# Fitting a minibinder to a Chloroflexota nucleotidyltransferase

A tyrosine on one of the target's strands offers a binder two things at once: a backbone to hydrogen-bond with and an aromatic ring to lean against. It belongs to a nucleotidyltransferase family protein from Chloroflexota, paired here with an 88-residue minibinder. All the structures and binding effects below are computed predictions, and none has been measured.

Target sequence: MDTHSLPSIAAVIAAAGFSRRMGHFKQLLPWGSSTVIRAVVGNLHTAGASPIVCVTGHRAAEIVAALEGSPAQILPNPHYTTSEMLTSYQTGIAALRTSQLTIHNSDFVGCLLALADQPHIPVTVLRQIIEQAQSTPDRIVIPSHAMRRGHPIYLPCRLWNELLGLPAHASLRTLLDQHSAEIGYVDVDTDAIRRDMDEWGEYERLRGEFDSDRNVKREM

Starting binder: MKVYTHEEFIEGNKERIERGEKFLEKHREQFLKVGKKLGLTEEETEKALYQLLILRVYDGLDVDDSEESKEKSYEVLKEKKLEKEAKQ

The binder's opening loop makes backbone hydrogen bonds with the target's Tyr185 and Asp187. Its first helix meets the target's Met147 and Arg148, and its second reaches Arg149 and Arg173. Each candidate is built on the running best and compared with it.

## 1. Positions 1, 4, 6 and 9

Phenylalanine in place of Met1, tryptophan in place of Tyr4, proline in place of His6 and methionine in place of Phe9 together rank better than the start.

Phe1 adds the target's Glu131 to existing contacts with Gln128, Gln132 and Val186. Trp4 stays against the target's Met147, Tyr185 and Asp187 but gives up a hydrogen bond to Ser144. Among the other target partners, position 6 trades Ser180 for Ala181, and position 9 trades Arg148 for Ser144. No single mutation can take the credit, and all four carry forward.

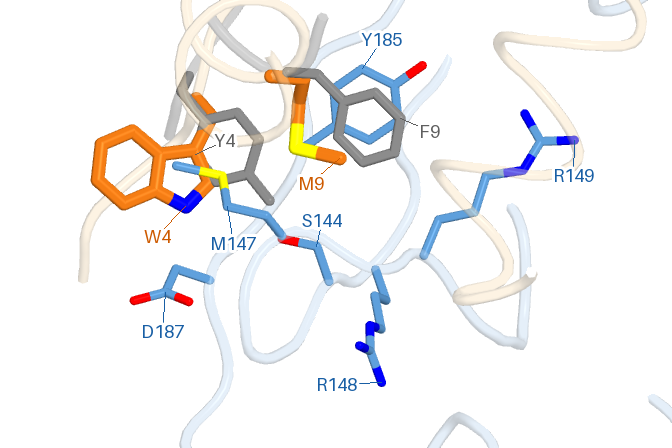
Tryptophan for Tyr4 and methionine for Phe9, with old side chains gray, new ones orange, and target residues including Met147 and Tyr185 blue. Throughout, dashed lines are the polar contacts of just the one model drawn; the text follows the consensus of the predictions, so the two can differ.

## 2. Position 2

Arginine in place of Lys2 is predicted to be harmless, with no gain. Either residue bonds to the target's Asp187 through its backbone, which probably explains the tie. Lysine stays.

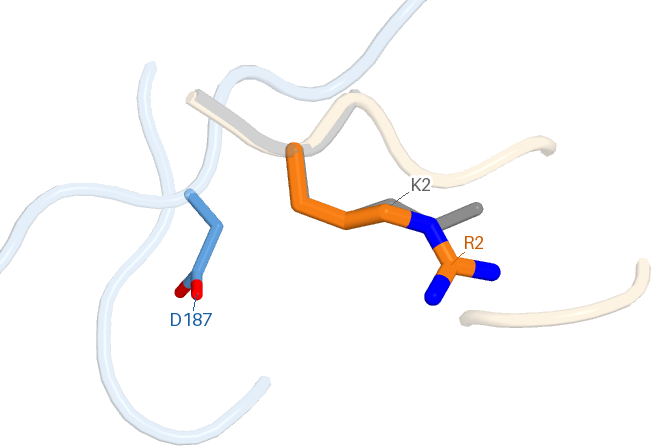
Arginine for Lys2, beside the target's Asp187.

## 3. Position 9

Phenylalanine in place of Met9 ranks better, returning the starting residue to the running best. The ring keeps methionine's contacts with the target's Ser144, Met147 and Tyr185 and also reaches Arg148. A flat, rigid side chain may fill this patch better than a flexible one.

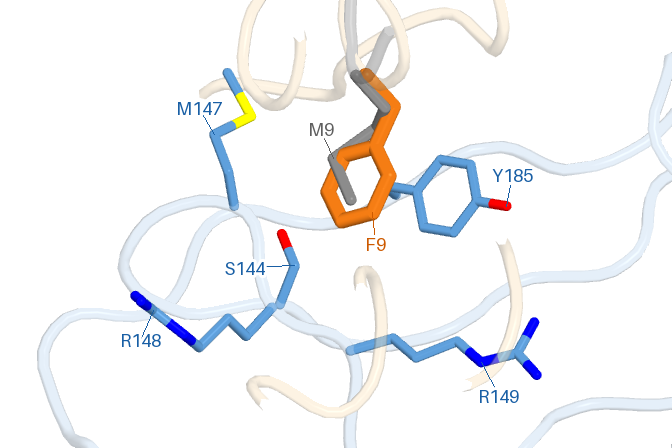
Phenylalanine for Met9, among the target's Ser144, Met147, Arg148 and Tyr185.

## 4. Position 55

With valine in place of Leu55, the ranking is about the same. Leucine only grazes the target's Arg149 and Arg173, while valine rests against Arg173. Neither side chain can hydrogen-bond to an arginine, and the mutation is not kept.

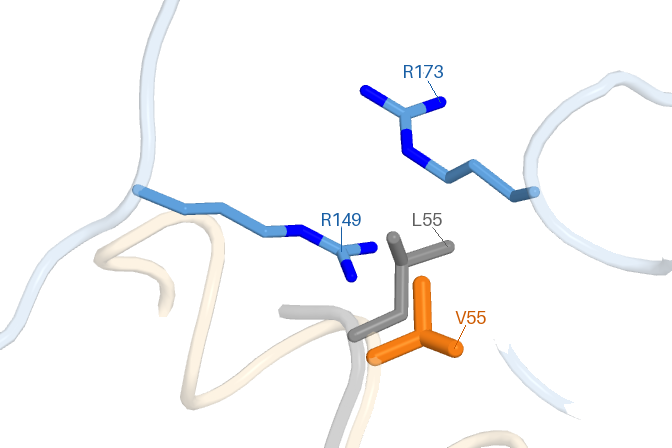
Valine for Leu55, near the target's Arg149 and Arg173.

## 5. Position 60

Glutamate in place of Gly60 is predicted to be harmful and is dropped. Although the target's Arg148 and Arg194 are close, glutamate forms no salt bridge, only a hydrogen bond from its backbone to Arg148. Elsewhere, the binder's Phe1 loses contact with the target's Gln132. The loop at position 60 may need glycine's flexibility.

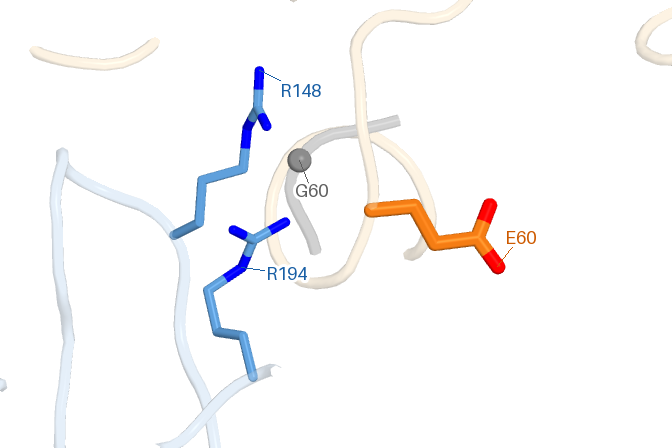
Glutamate for Gly60, near the target's Arg148 and Arg194.

## 6. Position 9

Tryptophan in place of Phe9 ranks worse. The larger ring keeps phenylalanine's target partners and adds Arg149, while the binder's Arg16, Leu55 and Gly60 gain interactions too. These contacts do not explain the decline, though the extra bulk could strain the fit. Phenylalanine stays.

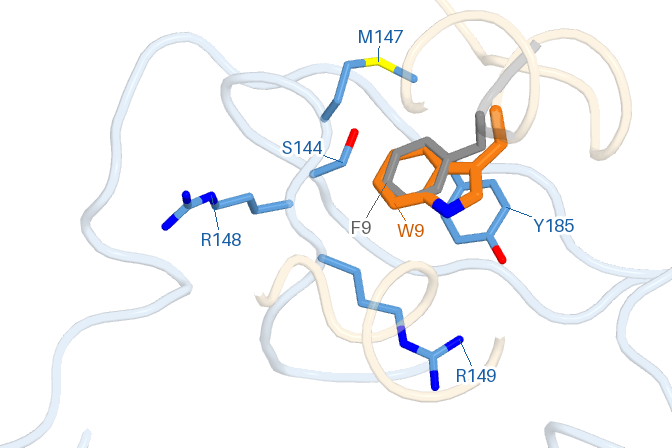
Tryptophan for Phe9, among the target's Met147, Arg148, Arg149 and Tyr185.

## 7. Positions 2, 8, 51 and 83

This candidate has arginine in place of Lys2, glutamine in place of Glu8, methionine in place of Gln51 and lysine in place of Glu83. It ranks far worse and is set aside.

The contacts offer no explanation. Position 2 keeps its backbone bond, positions 8 and 51 still skim the target's Met147 and Asp177 respectively, and position 83 has no consistent target partner. The binder does become more positive, which might be unwelcome at an arginine-rich site.

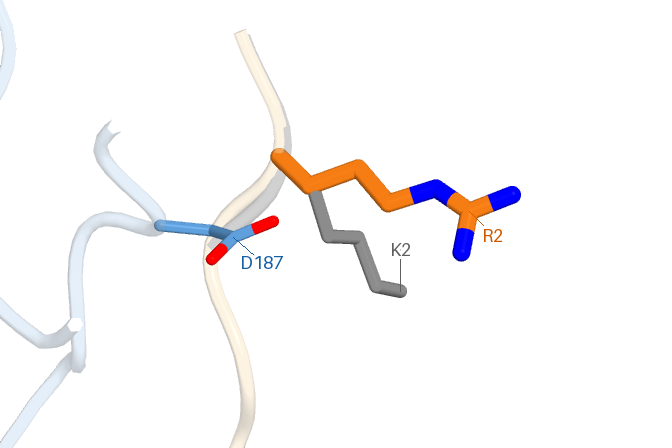
Arginine for Lys2, shown with the target's Asp187.

## 8. Position 1

Tyrosine in place of Phe1 ranks about level with the running best. It stays against the target's Gln128, Gln132 and Val186, loses Glu131, and hydrogen-bonds to both the backbone and side chain of Gln132. Those bonds may simply replace bonds to water. Phe1 remains.

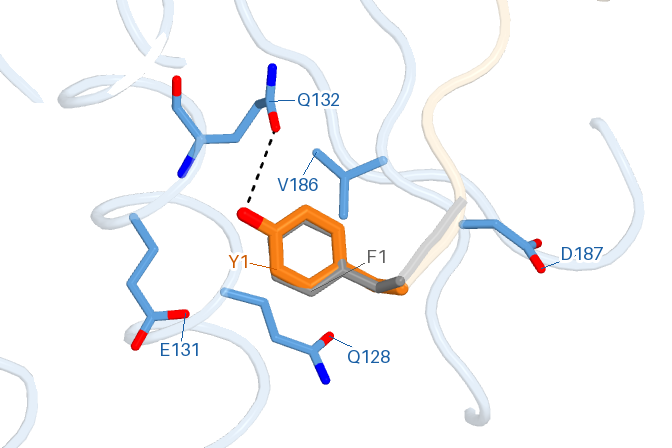
Tyrosine for Phe1, by the target's Gln128, Glu131, Gln132 and Val186.

## 9. Positions 6, 13, 16 and 60

Tyrosine in place of each of Pro6, Arg16 and Gly60, plus phenylalanine in place of Asn13, is predicted to be very harmful. The binder cannot be placed reliably, so its new contacts are unknown.

Asn13 normally hydrogen-bonds to the backbone of the target's Met147, which a phenylalanine side chain cannot do, and four new rings may crowd the interface. The causes cannot be separated, and nothing carries forward.

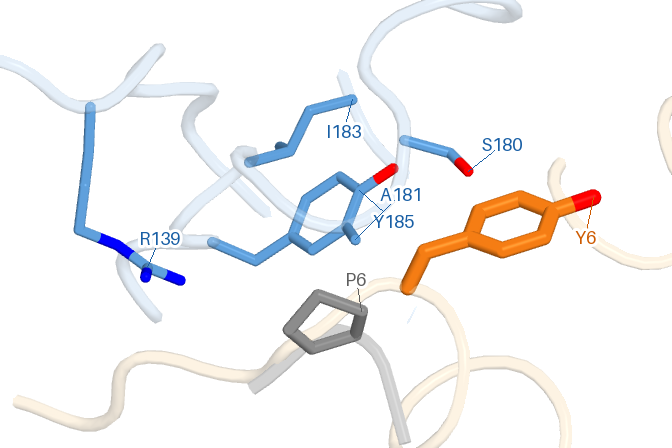
Tyrosine for Pro6, with the target's Ser180, Ala181 and Tyr185.

## 10. Positions 1, 2, 9 and 55

Histidine in place of Phe1, tyrosine in place of Lys2, glutamate in place of Phe9 and glutamine in place of Leu55 rank far worse together and are discarded.

The binder sits differently on the target. Glu9 forms a salt bridge with the target's Arg149, while position 2 leaves the target's Asp187 for Leu115, His151 and Asp196. Losing the Phe9 ring plausibly unsettles the original arrangement, but that change is not isolated.

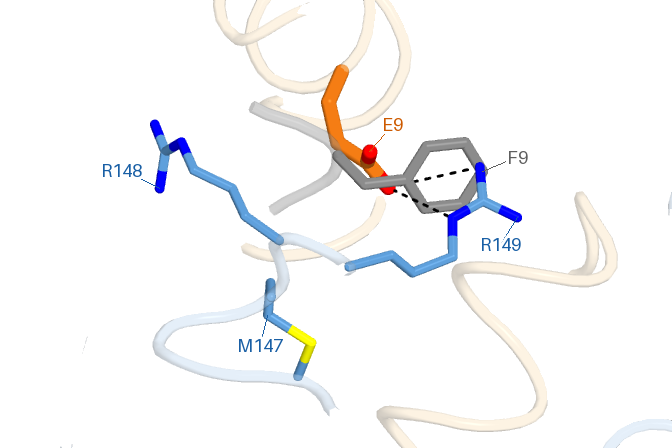
Glutamate for Phe9 near the target's Met147, Arg148 and Arg149, with the old binder laid onto the new pose.

## 11. Position 1

On its own, histidine in place of Phe1 is predicted to be harmless, though it only brushes the target's Gln128, Gln132 and Val186. Close packing here seems dispensable, and histidine alone is unlikely to explain candidate 10. The running best is unchanged.

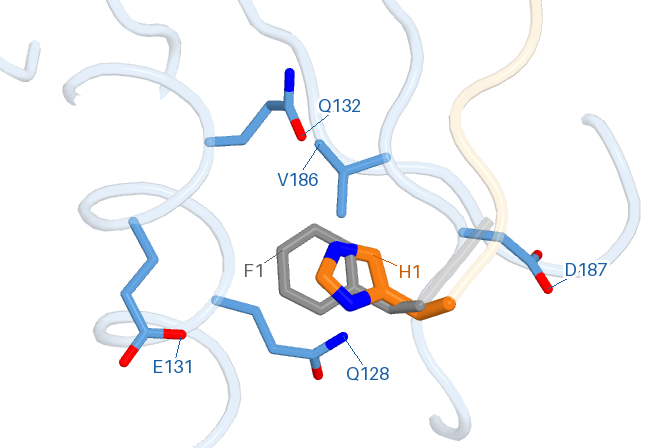
Histidine for Phe1, by the target's Gln128, Gln132 and Val186.

## 12. Position 8

Glutamine in place of Glu8 ranks about the same and is not adopted. Both make only glancing contact with the target's Met147. With the mutations at positions 2 and 8 each neutral alone, suspicion for candidate 7 falls on the binder's Met51, Lys83 or a combined effect.

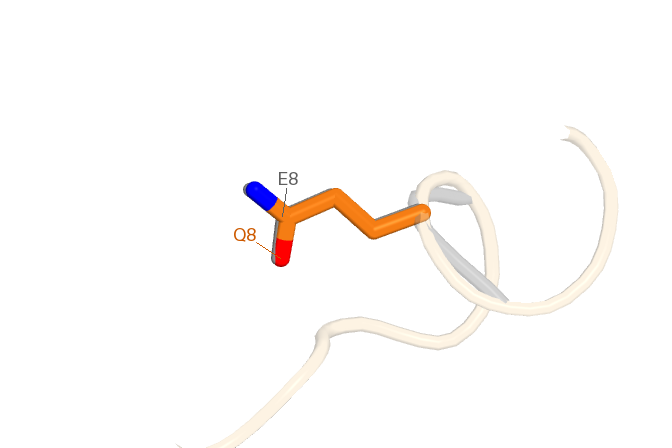
Glutamine for Glu8, with no target residue close enough to draw.

## 13. Position 55

Serine in place of Leu55 is predicted to be helpful and joins the running best. Serine hydrogen-bonds to the target's Arg149, which leucine hardly reaches. The binder's Gln51, Tyr58 and Leu82 also gain contacts with the target's Asp177, Tyr185 and His169, respectively. A small polar residue may let the helix settle closer than leucine or valine allows.

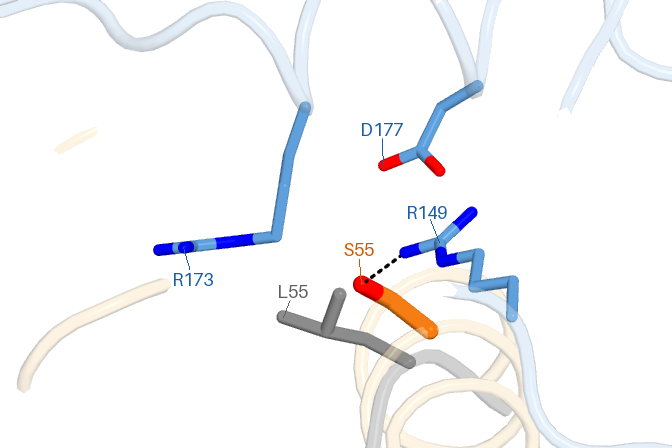
Serine for Leu55, near the target's Arg149, Arg173 and Asp177.

## 14. Position 51

Asparagine in place of Gln51 ranks far worse, leaving no trustworthy model of the complex. Glutamine lies against the target's Asp177, and asparagine carries the same amide on a chain one carbon shorter. Lost reach, or asparagine's poorer fit in helices, may be responsible. Gln51 stays.

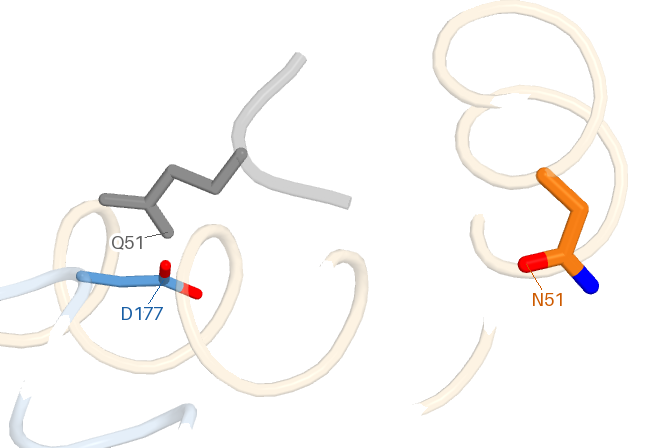
Asparagine for Gln51 near the target's Asp177, with the variant laid onto the earlier design's pose.

## 15. Positions 12, 13, 55 and 60

Isoleucine in place of Gly12, leucine in place of Asn13, methionine in place of Ser55 and aspartate in place of Gly60 are predicted to be very harmful together, and none is kept.

The binder's placement is too uncertain to read contacts from. The set removes side chains that hydrogen-bond to the target's Met147 and Arg149 and adds bulk at two glycines near the interface, any of which could contribute.

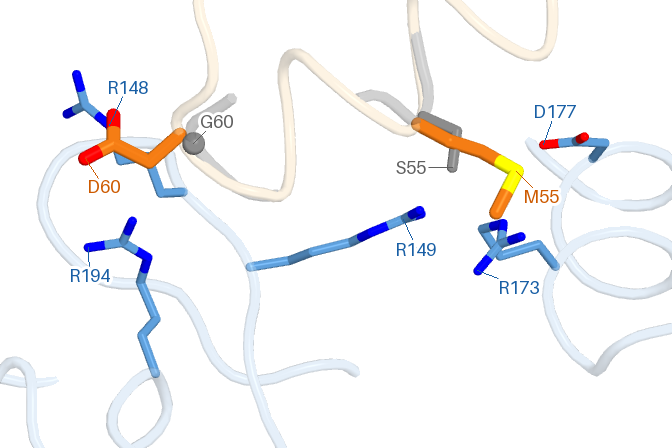
Methionine for Ser55 and aspartate for Gly60 near the target's Arg148, Arg149, Arg173 and Arg194, with the variant laid onto the earlier design's pose.

## What this target wants

Candidate 13 is the overall best and ranks far better than the start, from which it differs by Phe1, Trp4, Pro6 and Ser55.

Final binder: FKVWTPEEFIEGNKERIERGEKFLEKHREQFLKVGKKLGLTEEETEKALYQLLISRVYDGLDVDDSEESKEKSYEVLKEKKLEKEAKQ

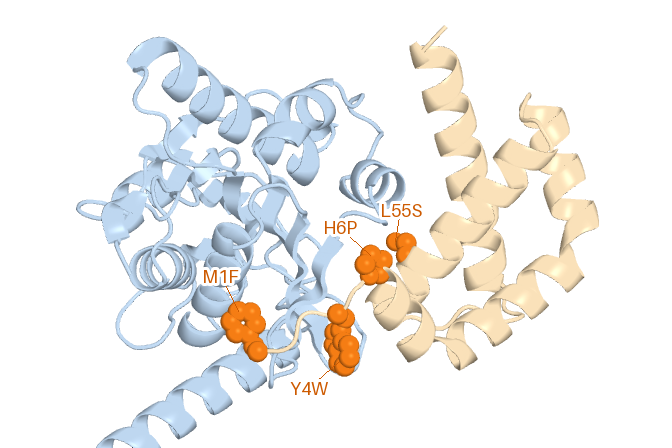
The whole final complex, with the target pale blue, the binder pale orange and side chains that differ from the start as orange spheres.

The predictions favor a binder whose backbone at positions 2 and 4 pairs with the target's Asp187 and Tyr185, with aromatic side chains covering Met147 and Tyr185. At binder position 9, phenylalanine is preferred to both methionine and tryptophan. Trp4 and Pro6 are supported only as part of a group, while position 1 accepts phenylalanine, tyrosine or histidine.

On the second helix, the predictions favor a small hydrogen-bonding serine at 55, facing the target's Arg149, and glutamine at 51, against the target's Asp177. They argue against shortening Gln51 or putting glutamate at Gly60. More tentatively, since the evidence comes only from combined mutations, they also disfavor a charge at position 9 or a hydrophobic replacement for Asn13.